Changes to a minibinder against a Flavobacteriales peptidase

The target was a peptidase, or possibly one domain of it, from Flavobacteriales bacterium CG18_big_fil_WC_8_21_14_2_50_32_9.

Target sequence: MPAFSVKSKSRLATASSNLQRLFNVVIMEFDCTVLEGKRSETKQRENVARGVSKTLQSKHVYPLDAPSLAVDVAPYPLQWPDREVQKKALAGDAAAMNLYTKQVAMFYAFGGYVKGVADRMGIKIRWGGDWDGDWVFVDQTFDDLVHFEELEA

Starting binder sequence: DPDKLLRFAIYILEYMKNQGMSKRKIGAAAEYMARELEKYARKHGDDSKEAYKILMKFAREIYKQ

In silico complex, binder last:
Amino acid sequence: MPAFSVKSKSRLATASSNLQRLFNVVIMEFDCTVLEGKRSETKQRENVARGVSKTLQSKHVYPLDAPSLAVDVAPYPLQWPDREVQKKALAGDAAAMNLYTKQVAMFYAFGGYVKGVADRMGIKIRWGGDWDGDWVFVDQTFDDLVHFEELEA
Amino acid sequence: DPDKLLRFAIYILEYMKNQGMSKRKIGAAAEYMARELEKYARKHGDDSKEAYKILMKFAREIYKQ
Repeated sequence: MPAFSVKSKSRLATASSNLQRLFNVVIMEFDCTVLEGKRSETKQRENVARGVSKTLQSKHVYPLDAPSLAVDVAPYPLQWPDREVQKKALAGDAAAMNLYTKQVAMFYAFGGYVKGVADRMGIKIRWGGDWDGDWVFVDQTFDDLVHFEELEA
Repeated sequence: DPDKLLRFAIYILEYMKNQGMSKRKIGAAAEYMARELEKYARKHGDDSKEAYKILMKFAREIYKQ
């Protein structure tokens, strides 16, 4: 049975109680690692400046005096997709699209499982890999693939 | 395009099976993916019931193996 590392446990502890409940169930059957919980305002400004985030208003940061309403969690072992393969797939290269699909498969397997568990537990979340209005999964950022946030009731 | 999304969902469920993942993991993911396809179809006016039935039938076939 998989278990969180000390570092993953400390990061998860900075998140809301519902996110903690969720991922403490998930880890029992799906090995994963917590990449980030609560984020500082300074880090968020850096992320916006680098183009990693489009907004200063992050669920990892706000509200400042409360646990994070977001966590970044990845399937373990973590193998990021290749950015150059993604670029070629976005440009219409069919072989690159096939390879990119294989590279993201574990992230979608994990995200689908997490969402399924959350639904069964009655915990309302949004996953950055959710099929949104464009339905072109190849244009999602890698940070979107690991992002889970609690929706307020 | 709901047909492309359905094919992608099936690909992910087959991937999970080929990785040796449990029927519980595959079933939970399938339920989520079926609901998401249904929501997409309603948003865009498509009949979502067929996509849900296909995914749940596929998940049940995985359970038999």

All structures, and all judgments of whether a change strengthened, weakened or preserved binding, came from computation rather than measurement.

Candidate 1. The starting binder received M16F, G27A, A28S and A29L. In helix 1, M16 had rested on target A109. In helix 2, G27 had grazed target R120, A28 had met Y113 and G116, and A29 had covered G112. Predicted affinity was far lower, and the starting design remained the current lead. No reliable bound arrangement emerged. Leucine may have been too bulky where the binder closely approached target G112, but no single change could be blamed.

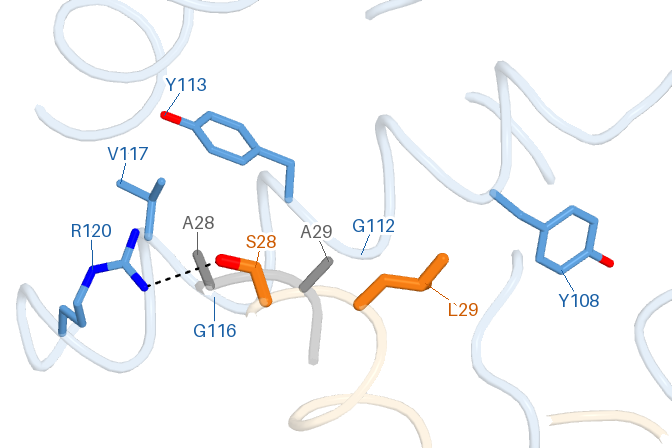
Binder changes A28S and A29L near target G112, Y113 and G116, with old side chains gray, new ones orange and target residues blue. Dashes in these pictures mark polar contacts in a single prediction; the text follows the consensus of the predictions, so the two can differ.

Candidate 2. The single change L37F replaced a helix 2 leucine that lay against target W131. It was predicted to impair binding and was dropped. The phenylalanine still met W131, so the contacts did not explain the loss; perhaps its rigid ring fitted the space less well.

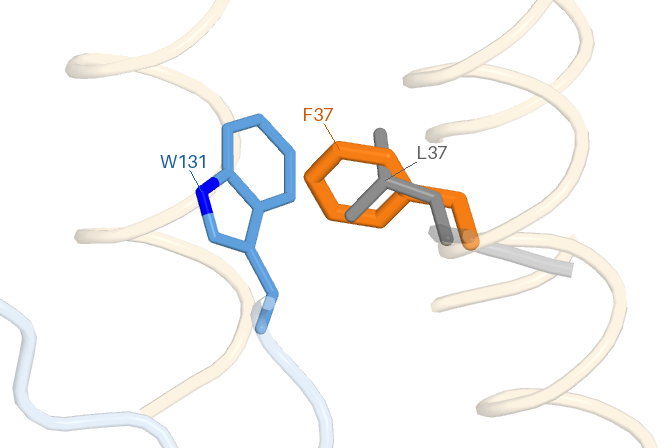
Binder change L37F beside target W131.

Candidate 3. M33Y altered another helix 2 residue that leaned on target W131. Predicted binding improved, and this became the current lead. Binder Y33 lay over target G112 and formed a hydrogen bond to the backbone of Y108, while binder F8 lost contact with target T101 and binder E36 with W131. Glycine leaves room for a flat ring to approach a helix, and tyrosine probably used that room while anchoring itself through its hydroxyl.

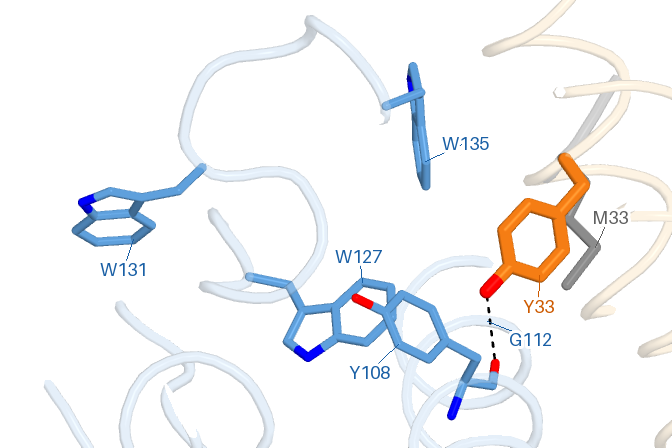
Binder change M33Y among target Y108, G112 and W131.

Candidate 4. Y11T, K25V and Y32E came together. Binder Y11 had touched target T101, and K25 had lain against E29, F30 and Y113, hydrogen bonding to the E29 backbone. Binder Y32 had contacted target G112, K115 and W127 and hydrogen bonded to D130. The candidate ranked far worse. T11 hardly reached the target, and V25 kept the packing without the hydrogen bond. E32 formed a salt bridge with target K115 but lost the tyrosine's other partners and sat near the negative D119. Losing that ring plausibly cost more than the new charge pairing returned.

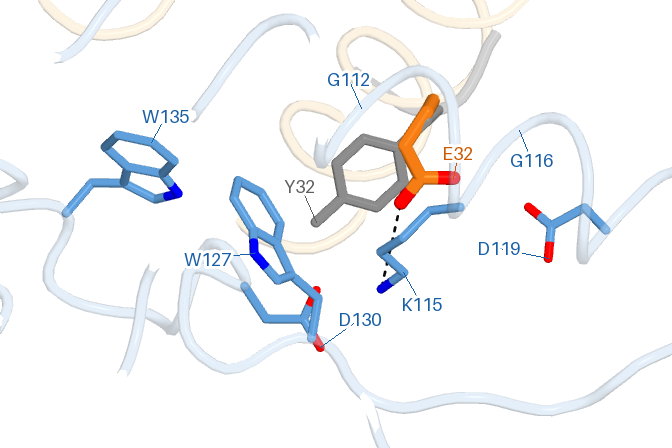
Binder change Y32E near target K115, D119, W127 and D130.

Candidate 5. The changes were L5R, A28Y, A29D and Y32M. Binder L5 had touched target W135, the alanines had faced G112, Y113 and G116, and Y32 had reached W127 and D130. Predicted binding was greatly reduced, and the binder could not be placed with confidence. Burying a charged aspartate against target G112 was one possible cause, alongside crowding by Y28 and loss of the ring at 32.

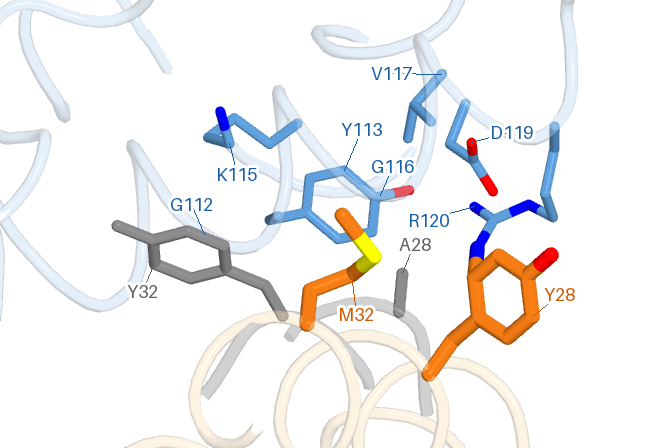
Binder changes Y32M and A28Y near target Y113, K115 and G116.

Candidate 6. Y11H, Y15L, Y33E and R35N spanned both contacting helices. Binder Y11 had met target T101, and Y15 had covered A105, M106 and A109. Binder Y33 had bonded to the target's Y108 backbone, and R35 had formed a salt bridge with D119. The set was expected to reduce affinity sharply and gave no dependable complex. Replacing the recently gained Y33 with a charged residue seemed a likely contributor, though it was not tested alone.

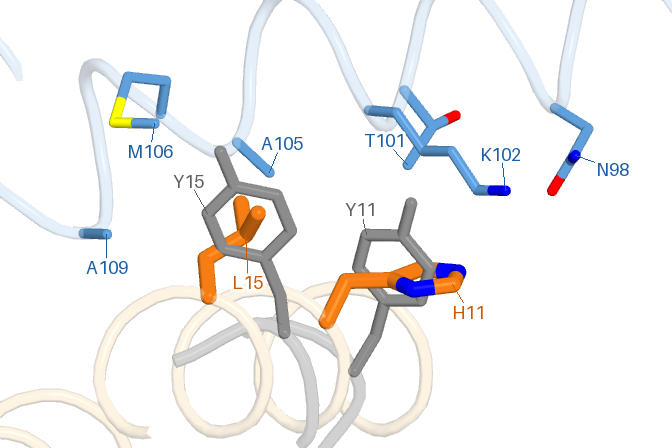
Binder changes Y15L and Y11H near target T101, A105 and M106.

Candidate 7. This candidate carried A28H, A29T, Y33N and Y40R. The binder's alanines had sat on target G112, Y113 and G116, Y33 had engaged Y108 and G112, and Y40 had only brushed the loop from G133 to W135. Predicted affinity fell steeply. Yet H28 additionally reached target V117 and R120, and T29 hydrogen bonded to the backbone of A109 and Y113. R40 stayed peripheral, while N33 touched target W131 in place of the tyrosine's partners. That loss may have outweighed the added contacts.

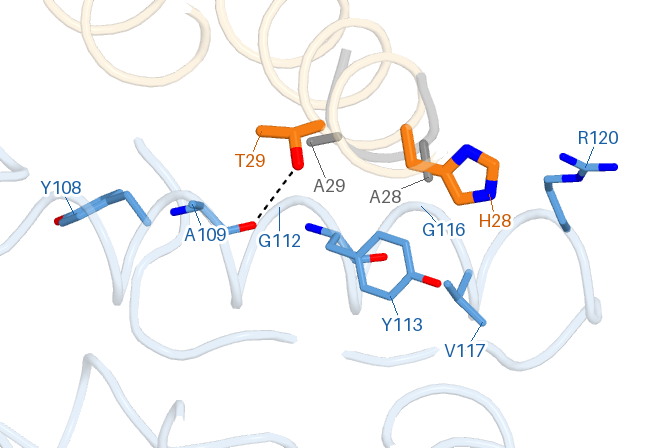
Binder changes A28H and A29T along target A109, G112, Y113, V117 and R120.

Candidate 8. A28G, Y33I and E36D all fell in helix 2. Binder A28 had touched target Y113 and G116, Y33 had bonded to Y108, and E36 had rested on W135 near the similarly charged D130. The result ranked far below the current lead, with no trustworthy structure to inspect. Isoleucine could not supply the tyrosine's hydrogen bond, and glycine and aspartate both tend to weaken helices, so several effects may have combined.

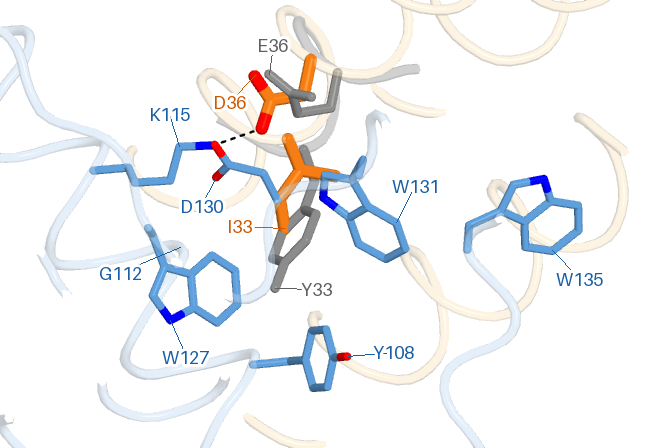
Binder changes Y33I and E36D near target Y108, D130 and W135.

Candidate 9. Next came L5F, Y11H and R24E. Binder L5 had contacted target W135, Y11 had contacted T101, and R24 had made a salt bridge with E29. Predicted binding was reduced. F5 touched both target W131 and W135, but H11 made only glancing contacts, E24 lost the salt bridge, and binder Q19 left target M106. Reversing the charge beside target E29 was a reasonable suspect.

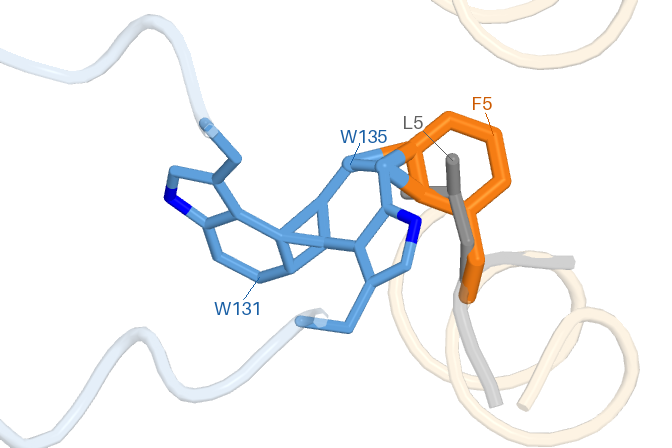
Binder change L5F beside target W131 and W135.

Candidate 10. Y11F, A29L and Y32L replaced the binder residues that had met, respectively, target T101, target G112, and the patch of G112, K115, W127 and D130. Predicted affinity was much lower, and the binding geometry was uncertain. As in candidate 1, leucine at 29 may have held the helices apart, although removing Y32 could also have accounted for the loss.

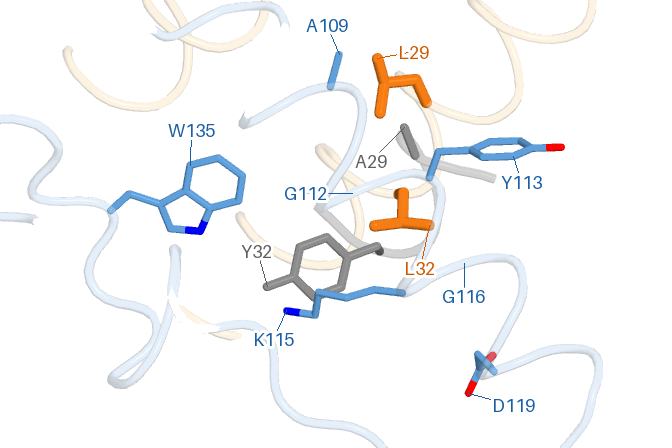
Binder changes Y32L and A29L near target G112, Y113 and K115.

Candidate 11. L5V, R24K, A28P and Y32R were combined. Binder L5 had touched target W135, R24 had paired with E29, A28 had faced Y113 and G116, and Y32 had occupied its patch by W127. This candidate ranked worse. V5 made only faint contact, K24 preserved the salt bridge, and P28 added target V117 and R120. R32 paired with target D119 but approached the positive K115 and lost W127 and D130. With opposite target charges side by side, either charge at 32 probably met some repulsion; proline may also have strained helix 2.

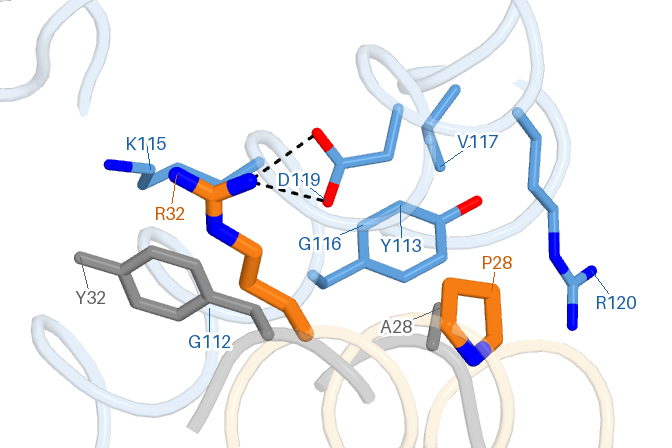
Binder changes Y32R and A28P near target K115, G116, D119 and R120.

Candidate 12. The changes were A28I, A29T and Y40L. Binder A28 had lain on target Y113 and G116, A29 on G112, and Y40 had skimmed the loop around D134. Predicted affinity was higher, and all three changes joined Y33 in the current lead. I28 extended to target V117 and R120, T29 stayed on G112, and L40 remained marginal. Binder Y15 lost target A109, and binder R24 came near the positive R120. Isoleucine's larger nonpolar surface probably helped. H28 and P28 had reached the same residues in poorer candidates, but those had also lost Y33 or Y32.

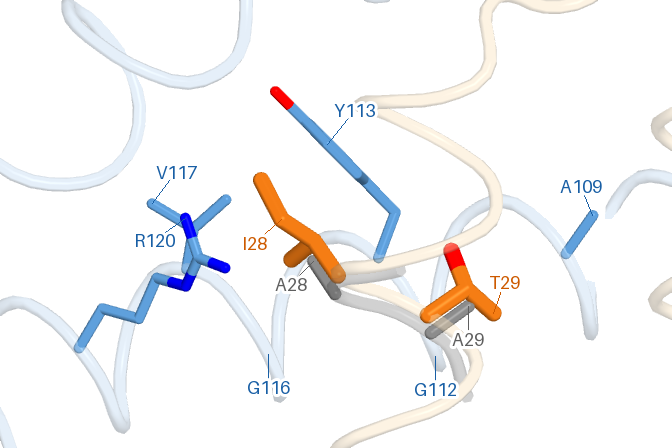
Binder changes A28I and A29T against target G112, Y113, G116, V117 and R120.

Candidate 13. Y15F removed the hydroxyl from a helix 1 ring that rested on target A105 and M106. Predicted binding was essentially unchanged, so the current lead kept tyrosine. F15 held both contacts and added target A109, suggesting that the hydroxyl mattered little on this nonpolar surface.

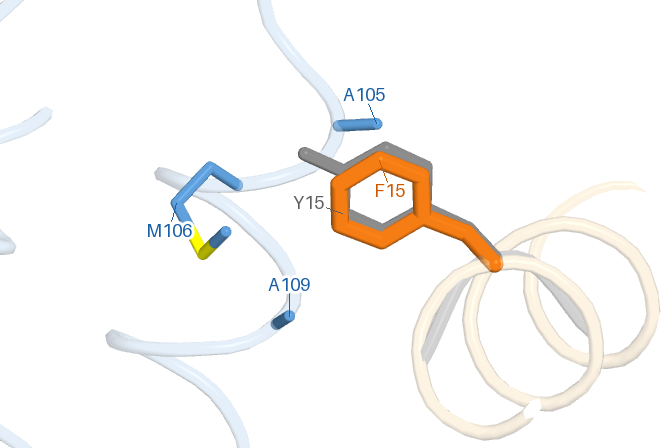
Binder change Y15F beside target A105, M106 and A109.

Candidate 14. Of the residues replaced in D1G, K25V, R42K and Y63M, only K25 had steadily engaged the target, lying against E29, F30 and Y113 and bonding to the E29 backbone. The combination was expected to enhance affinity and became the current lead. The backbone of G1 hydrogen bonded to target D134, V25 retained E29 and Y113, and K42 and M63 made no lasting contact. Binder T29 gained target Y113, and binder E36 no longer sat close to D130. Removing a negative charge near the target's acidic loop may have helped, but no change was isolated, and K25V had also appeared in the much poorer candidate 4.

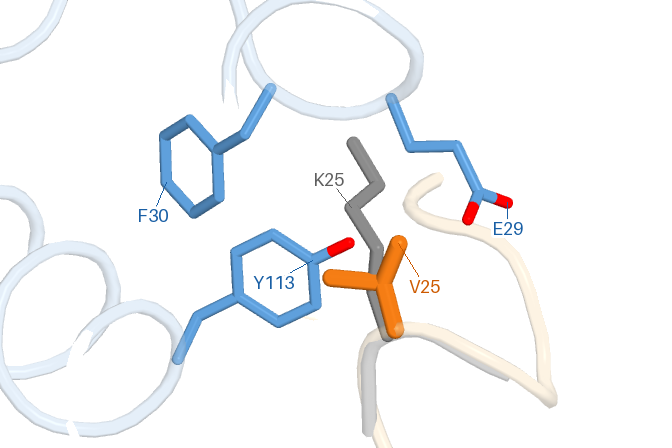
Binder change K25V near target E29, F30 and Y113.

Candidate 15. Y11F, Y15L, M21L and I54D followed. Binder Y11 had touched target T101 and K102, Y15 had touched A105 and M106, and the loop residue M21 had touched F30 and M106; I54, in helix 3, had no steady partner on the target. The candidate ranked about level with the current lead and was not adopted. F11 shifted to target K102 and A105, L15 kept both partners, and L21 kept F30. Binder S22 gained a hydrogen bond to target E29, while binder E31 lost its salt bridge to R120. Gains and losses may have balanced, which also made Y15L a less likely culprit in candidate 6.

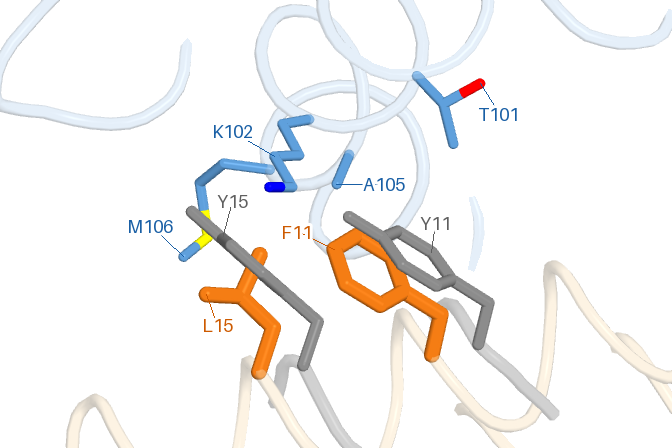
Binder changes Y11F and Y15L near target T101, K102, A105 and M106.

Candidate 16. This candidate combined G1D, Y15I, V25L and Y32F. Binder G1 had bonded to target D134, Y15 had covered A105 and M106, V25 had met E29 and Y113, and Y32 had bonded to D130 beside W127. Predicted affinity was lower, and the current lead stood. D1 lost its hold, I15 scarcely reached its partners, and L25 added target F30. F32 kept target G112 and K115 and gained W135, but lost W127 and the D130 hydrogen bond. The missing hydroxyl plausibly mattered, as may the losses at 1 and 15.

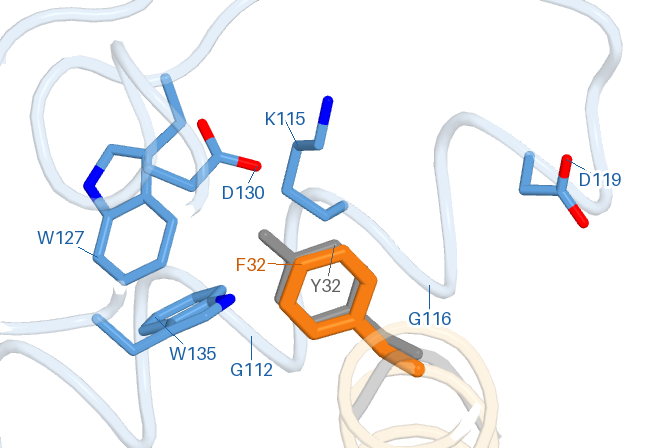
Binder change Y32F among target K115, W127, D130 and W135.

The best design overall was candidate 14, which ranked far better than the start and had a confidently predicted interface. It carried D1G, K25V, A28I, A29T, M33Y, Y40L, R42K and Y63M.

Final binder sequence: GPDKLLRFAIYILEYMKNQGMSKRVIGITAEYYARELEKLAKKHGDDSKEAYKILMKFAREIMKQ

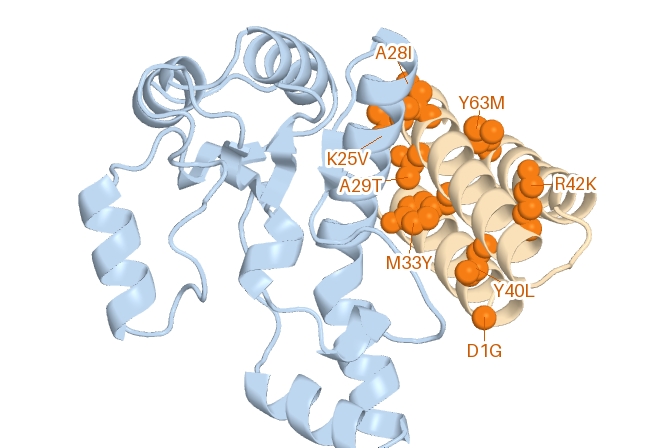
The final complex, with the target pale blue, the binder pale orange and side chains that differ from the start as orange spheres.

The predictions favored a binder that closely covered the target helix around G112 and G116, with tyrosines at binder positions 32 and 33. Y33, bonded to the target's Y108 backbone, was the only gain traced to a single change. Y32 joined packing on target W127 with a hydrogen bond to D130. Every candidate that replaced either tyrosine ranked worse, though always alongside other changes. Nearby, the preferred pair was a nonpolar isoleucine at 28 and a compact threonine at 29.

Around this center, the favored design kept binder F8 against target Y108, W131 and F137, and binder I12 and M16 against A109. Position 15 appeared to accept tyrosine, phenylalanine or leucine over target A105 and M106. At the edges, the predictions leaned toward a positive residue at 24 opposite target E29, and glycine over aspartate at 1 near target D134. On the evidence of combined changes, they disfavored leucine or aspartate at 29, charged residues at 32 or 33, and helix-weakening glycine or proline at 28. Phenylalanine at 37 was predicted to impair binding even on its own.